The starting design is a 124-residue nanobody modelled against a putative pyridoxamine 5'-phosphate oxidase domain protein from Paraglaciecola. Its CDR3 loop lies along a strand of the target, while CDR1 and CDR2 meet the target's N-terminus. Every structure and binding outcome here comes from computation, not experiment.

Target sequence: MIAFKHIKNLVKNSLYCSISTIQDNLPHCSPIGSVYLESTQQGYYLEMFSTAVKKAQSANPNGCILVVNTSIIFWLKSLIRGKFATPPAVRLLVEFGDRRAANDLEQSRFRKKVNIFKRFKGHKVLWSNPSHVREFYVLKIIPVSLGKMTQVDYNQ

Starting nanobody: QVQLQESGGGLVQAGGSLRLSCAASGRTVSDLDMGWFRQAPGKEREFVATVYARDGNIVYADFVKGRFTLSRDNAKNMVYLQMNSLKPEDTAVYYCGASPYFSPMPRSELYDYWGQGTQVTVSS

Backbone model:
Amino acid sequence: MIAFKHIKNLVKNSLYCSISTIQDNLPHCSPIGSVYLESTQQGYYLEMFSTAVKKAQSANPNGCILVVNTSIIFWLKSLIRGKFATPPAVRLLVEFGDRRAANDLEQSRFRKKVNIFKRFKGHKVLWSNPSHVREFYVLKIIPVSLGKMTQVDYNQ
Amino acid sequence: QVQLQESGGGLVQAGGSLRLSCAASGRTVSDLDMGWFRQAPGKEREFVATVYARDGNIVYADFVKGRFTLSRDNAKNMVYLQMNSLKPEDTAVYYCGASPYFSPMPRSELYDYWGQGTQVTVSS
Repeated sequence: MIAFKHIKNLVKNSLYCSISTIQDNLPHCSPIGSVYLESTQQGYYLEMFSTAVKKAQSANPNGCILVVNTSIIFWLKSLIRGKFATPPAVRLLVEFGDRRAANDLEQSRFRKKVNIFKRFKGHKVLWSNPSHVREFYVLKIIPVSLGKMTQVDYNQ
Repeated sequence: QVQLQESGGGLVQAGGSLRLSCAASGRTVSDLDMGWFRQAPGKEREFVATVYARDGNIVYADFVKGRFTLSRDNAKNMVYLQMNSLKPEDTAVYYCGASPYFSPMPRSELYDYWGQGTQVTVSS
């Protein structure tokens, strides 16, 4: 069984994730920003403008968050070494909960994460007002296997 | 890859006890989320009890707390369900389920491997 510290670190270090929802019995995929796991069972992500989850939630609140390590250095090291030292990606099977105002801690975590881009025009437009989060409940955590480069179990 | 085999079912009088066993092969029980579910005729598979690999915590359904006890024997690669104070409404086929992935919600559709089941019949 994969150790939770690896999952939490992967989620913390990823700049963006993909979210899958079910709308009218068809899959829908959208990019989402910062994901944070509060525990093995609960988390949230920033939802400033998305209506896709709200629409899907009324019919089917289930979805999947794909978290991929976004570090170029991690991928280069892994390719050179022929193995991933930590999990390259995970799927979080989730049940979406309430959309609510972000609290001070949640806003602070996000501002800290994107602070390196503070001087860019896109930062002001895209990330200056992290106003809302969407809560989610974790149903299952499934590590992504990329053949022989992934270990069977990252339990240490 | 994981194979599960239940045993210990049978006929028992109300107020009696049974101990169910689940033998696992292919993977260590300490590396699996493992649980007991039950299914009465014409009903869906219902959560009874589960143990999580990550921390060894055990969760019981509300209707069985205080009467049933789940335990693991890592040396024998076994999981047990001790059922005390049995009632006729406990009559069902009891299934052992397992997941090699972290599955914090004890829902049957989230478990990957299942045994064949063992019948428990509680007569009045």

Numbering runs sequentially along each chain, without an antibody scheme. Nanobody F102 makes a backbone-to-backbone hydrogen bond with target I141, and nanobody P104, M105 and L110 gather around target L139. Salt bridges join nanobody R107 to target E95 and nanobody D112 to target K140. Each round alters the parent sequence, meaning the best nanobody so far.

Problem: What does S103→E do in CDR3, where serine only grazes target L139 and K140?

Solution: Predicted binding is weaker, so the parent sequence stays. The variant has no reliable pose, leaving the cause uncertain, but a nearby lysine is apparently not enough to make glutamate welcome.

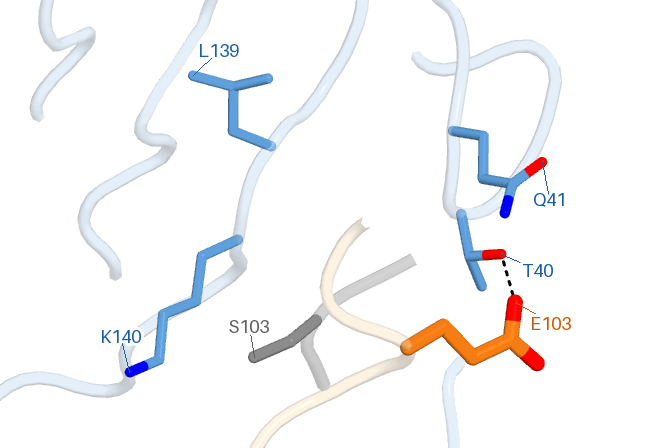
S103→E near target L139 and K140, with the old side chain gray, the new one orange and target residues blue. Only one of the repeated predictions is pictured each time, with dashes for its possible hydrogen bonds; only those that persist from model to model count as bonds in the text.

Problem: How does R54→S/S99→Y/F102→I fare? R54 in CDR2 brushes target T40, while in CDR3, S99 grazes target M1 and K140 and F102 rests against target T40 and I141.

Solution: The predicted effect is strongly positive, and all three substitutions enter the parent sequence. S54 has no lasting contact. Y99 lies against target K140 and hydrogen-bonds to the target I141 backbone, and I102 keeps the phenylalanine's contacts while adding target F4. Nanobody Y101 trades target K140 and I142 for M1 and I2, and nanobody D31 loses its hydrogen bond to target M1. This round alone cannot apportion the credit.

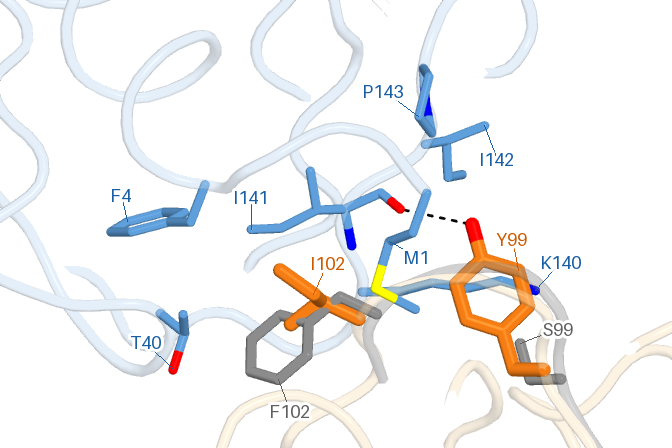
F102→I and S99→Y among target residues including F4, T40, K140 and I141.

Problem: A53 in CDR2 sits against target M1. What comes of A53→S?

Solution: It is predicted to be harmless but brings no gain, so alanine stays. Serine only skims the methionine, suggesting that snug contact here is not essential.

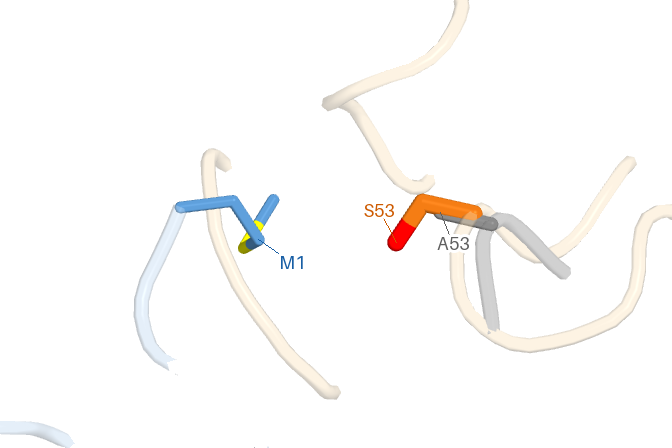
A53→S beside target M1.

Problem: What about I102→Y, where isoleucine contacts target F4, T40 and I141?

Solution: The predicted effect is negative, and I102 remains. Tyrosine adds target M1 and I7 and hydrogen-bonds to the target backbone at I2 and F4. However, nanobody Y101 loses contacts with target M1, I2 and I7, so the larger ring may gain its place at its neighbour's expense.

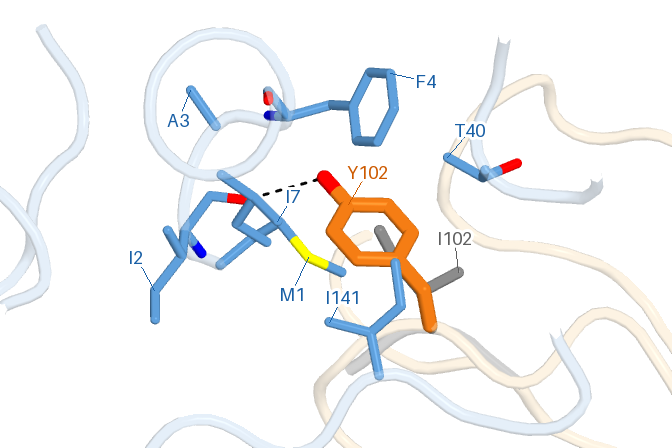
I102→Y with target M1, I2, F4, I7, T40 and I141.

Problem: R107 in CDR3 forms a salt bridge with target E95. What follows from R107→F?

Solution: Predicted binding is much weaker, and arginine is kept. No dependable pose emerges, plausibly because an uncharged ring cannot pair with the glutamate.

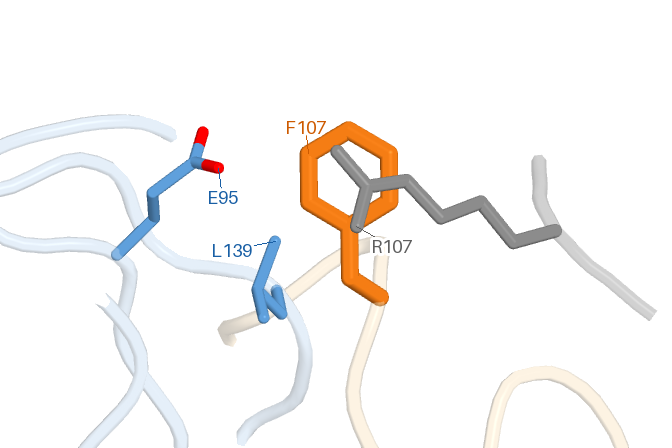
R107→F overlaid on the earlier design's pose, near target E95 and L139.

Problem: L110 in CDR3 leans on target L139 and K140, and its backbone hydrogen-bonds to that lysine. How does L110→Y compare?

Solution: It is predicted to be very harmful and is dropped. Tyrosine keeps those contacts, but nanobody Y101 loses its hold on target M1 and its bond to target I2, and nanobody S103 loses a hydrogen bond to the target L139 backbone. The extra bulk may displace the rest of the loop.

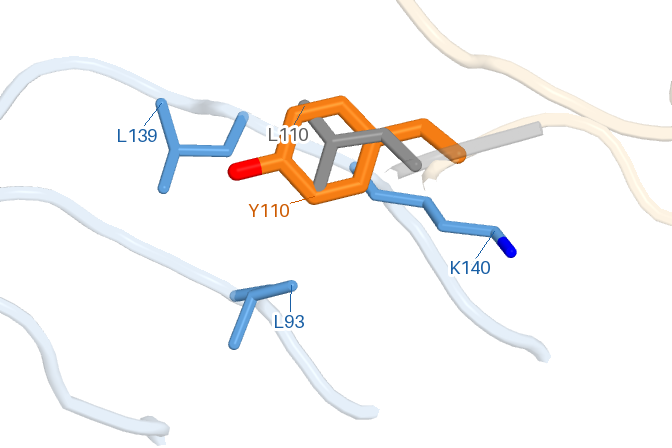
L110→Y beside target L93, L139 and K140.

Problem: What happens with Y99→F, given that tyrosine touches target K140 and bonds to the target I141 backbone?

Solution: The predicted effect is strongly negative, so Y99 stays. The variant cannot be placed with confidence. Since only the hydroxyl is removed, a ring here may be tolerable only with a polar anchor.

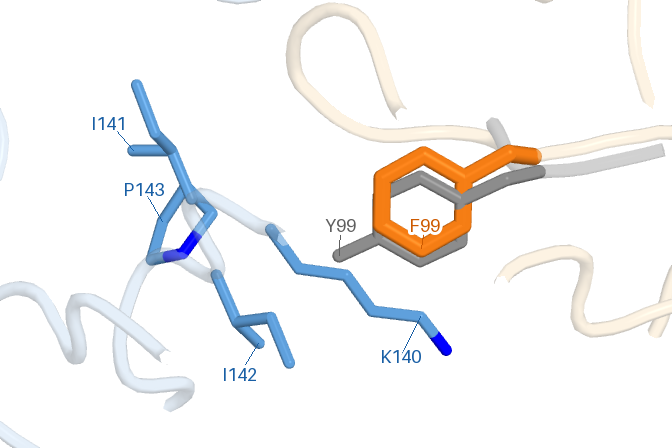
Y99→F alongside target residues K140 to P143.

Problem: L32 in CDR1 has no steady contact, Y99 meets target K140 and I141, and R107 pairs with target E95. What does L32→F/Y99→M/R107→N do?

Solution: Predicted binding is far weaker, and none of the three is kept. The pose is unresolved. Removing the arginine's charge and the tyrosine's hydroxyl echoes earlier rounds, but the effects cannot be separated.

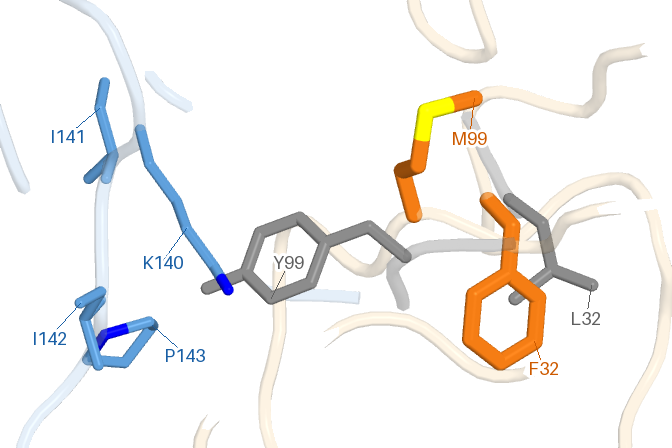
Y99→M and L32→F overlaid on the earlier design's pose, with target residues K140 to P143.

Problem: How does L110→F affect the spot where leucine meets target L139 and K140?

Solution: This substitution is predicted to be very harmful, leaving leucine in place. There is no trustworthy pose to inspect, but the poor showing of both aromatics points to ring size or shape as the likely difficulty.

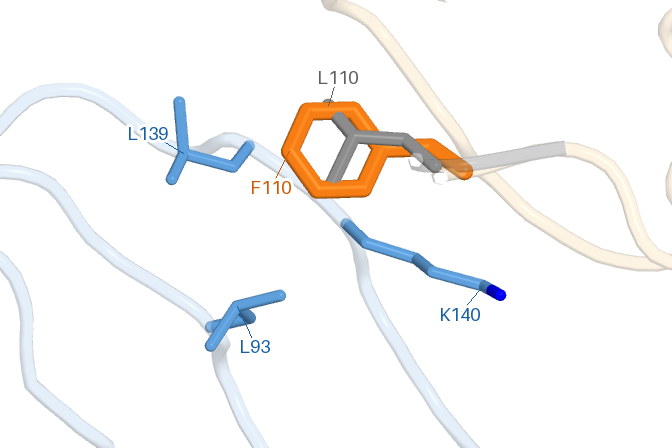
L110→F near target L93, L139 and K140.

Problem: Y99→S restores the starting residue where tyrosine engages target K140 and I141. What is the result?

Solution: Predicted binding is stronger, and S99 joins S54 and I102 in the parent sequence. Serine only brushes target M1 and K140. Nanobody D31 now rests on target M1 and regains its hydrogen bond there, while nanobody Y101 returns from target M1 and I2 to K140. A small polar residue may leave its neighbours room to settle, which phenylalanine would not. The earlier triple substitution's gain evidently does not require Y99.

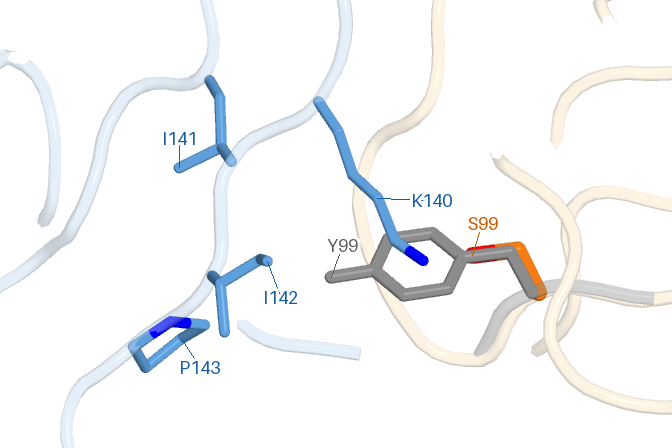
Y99→S next to target residues K140 to P143.

Problem: D112 in CDR3 makes a salt bridge with target K140. What does D112→S bring?

Solution: The predicted effect is sharply negative, so aspartate stays. No reliable pose is found, probably because serine cannot supply the charge that holds the lysine.

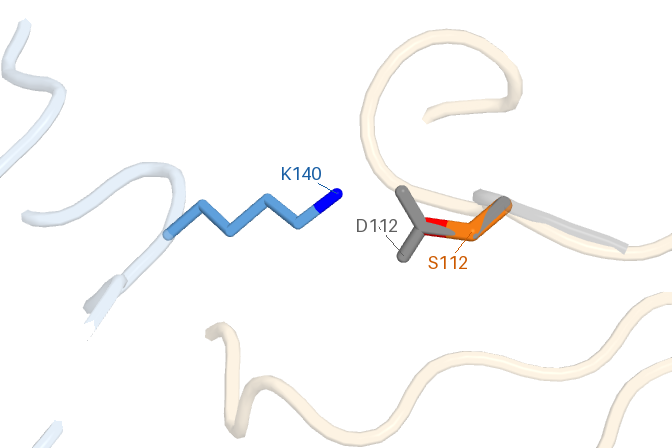
D112→S overlaid on the earlier design's pose, beside target K140.

Problem: What of E109→Y, at a CDR3 position with no lasting target contact?

Solution: It is predicted to be helpful and is carried forward. Tyrosine lightly touches target N62 and L139. Such faint contacts hardly explain the gain, and removing a negative charge may also matter.

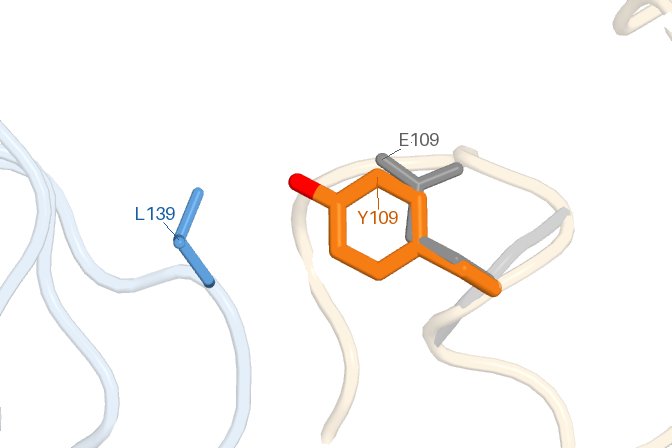
E109→Y near target L139.

Problem: Y101 in CDR3 lies against target K140 and P143. How does Y101→S turn out?

Solution: Much weaker binding is predicted, and tyrosine is retained. The variant has no convincing pose. Serine is probably too small to cover the surface that the ring occupies.

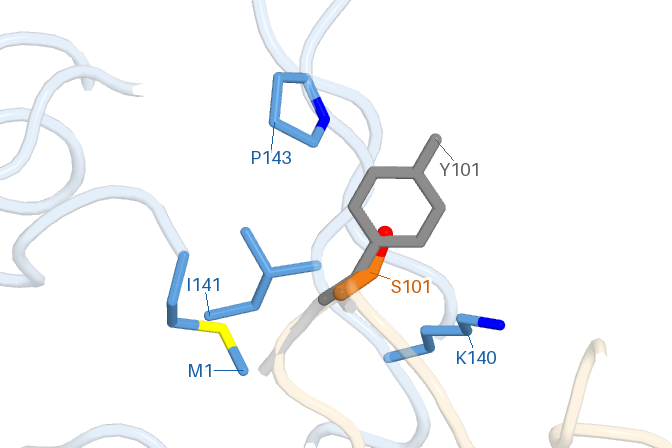
Y101→S with target M1, K140, I141 and P143.

Problem: R27 in CDR1 just reaches target M1. What is the effect of R27→F?

Solution: The substitution is predicted to be very harmful and is discarded. The pose becomes uncertain, and the arginine's faint contact does not explain so large a loss.

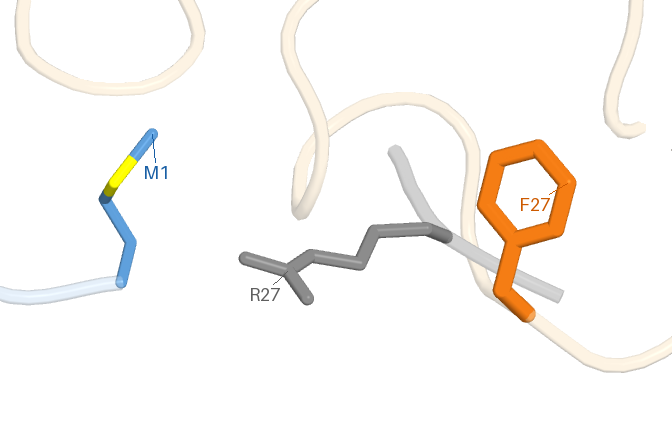
R27→F beside target M1.

Problem: What does A53→L do where alanine meets target M1?

Solution: The predicted effect is strongly negative, so A53 stays. Leucine still rests on the methionine, and the contacts reveal no cause. Since serine is tolerated, the position may simply need a small residue.

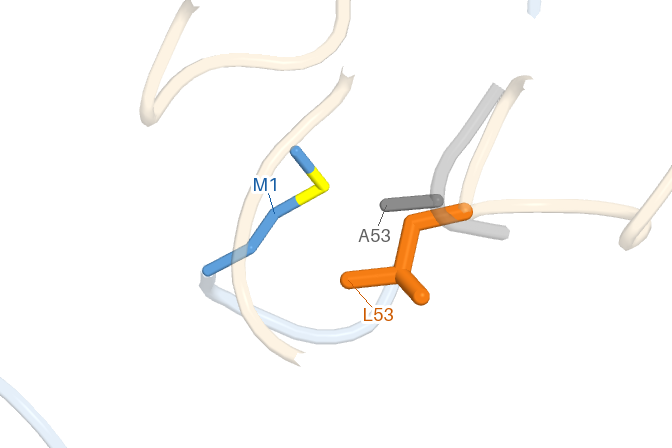
A53→L next to target M1.

Problem: I102 now contacts target M1, F4, T40 and I141. How does the reversion I102→F compare?

Solution: Predicted binding is weaker, and isoleucine is kept. Phenylalanine preserves these contacts and the backbone bond and adds target I7, but nanobody D33 loses touch with target M1. This round isolates a benefit of isoleucine, which seems to fit better than either aromatic despite reaching fewer residues.

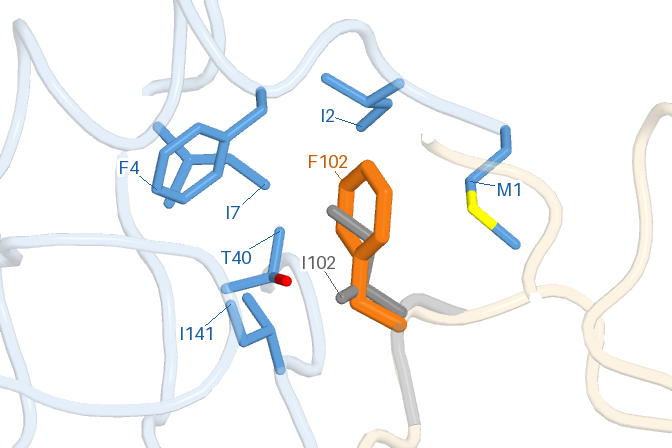
I102→F among target M1, I2, F4, I7, T40 and I141.

The best design overall carries R54→S/F102→I/E109→Y. Its interface is modelled with confidence, and its predicted binding is far stronger than the starting design's.

Final nanobody: QVQLQESGGGLVQAGGSLRLSCAASGRTVSDLDMGWFRQAPGKEREFVATVYASDGNIVYADFVKGRFTLSRDNAKNMVYLQMNSLKPEDTAVYYCGASPYISPMPRSYLYDYWGQGTQVTVSS

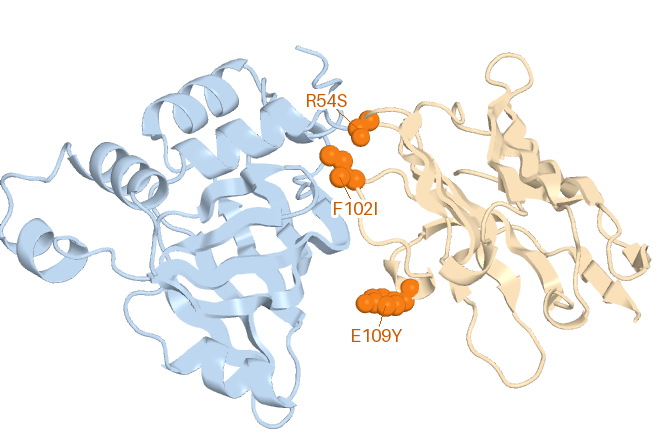
The whole final complex, with the target pale blue, the nanobody pale orange and side chains that differ from the start as orange spheres.

Against this target, the predictions favor a CDR3 that bonds backbone to backbone with target I141 and keeps both charge pairs, nanobody R107 with target E95 and nanobody D112 with target K140. On the nanobody, they favor branched aliphatic side chains at 102 and 110, tyrosine at 101 and 109, serine at 99 and a small residue at 53. Nanobody P104 and M105 cover target L139, and nanobody D31 and D33 meet target M1, though none of these four is varied.

The predictions disfavor aromatic rings at nanobody positions 102 and 110, phenylalanine at 27 or 99, leucine at 53, glutamate at 103 and the loss of either salt bridge. A larger side chain that touches more of the target can still be the poorer choice, especially when its neighbours lose contacts.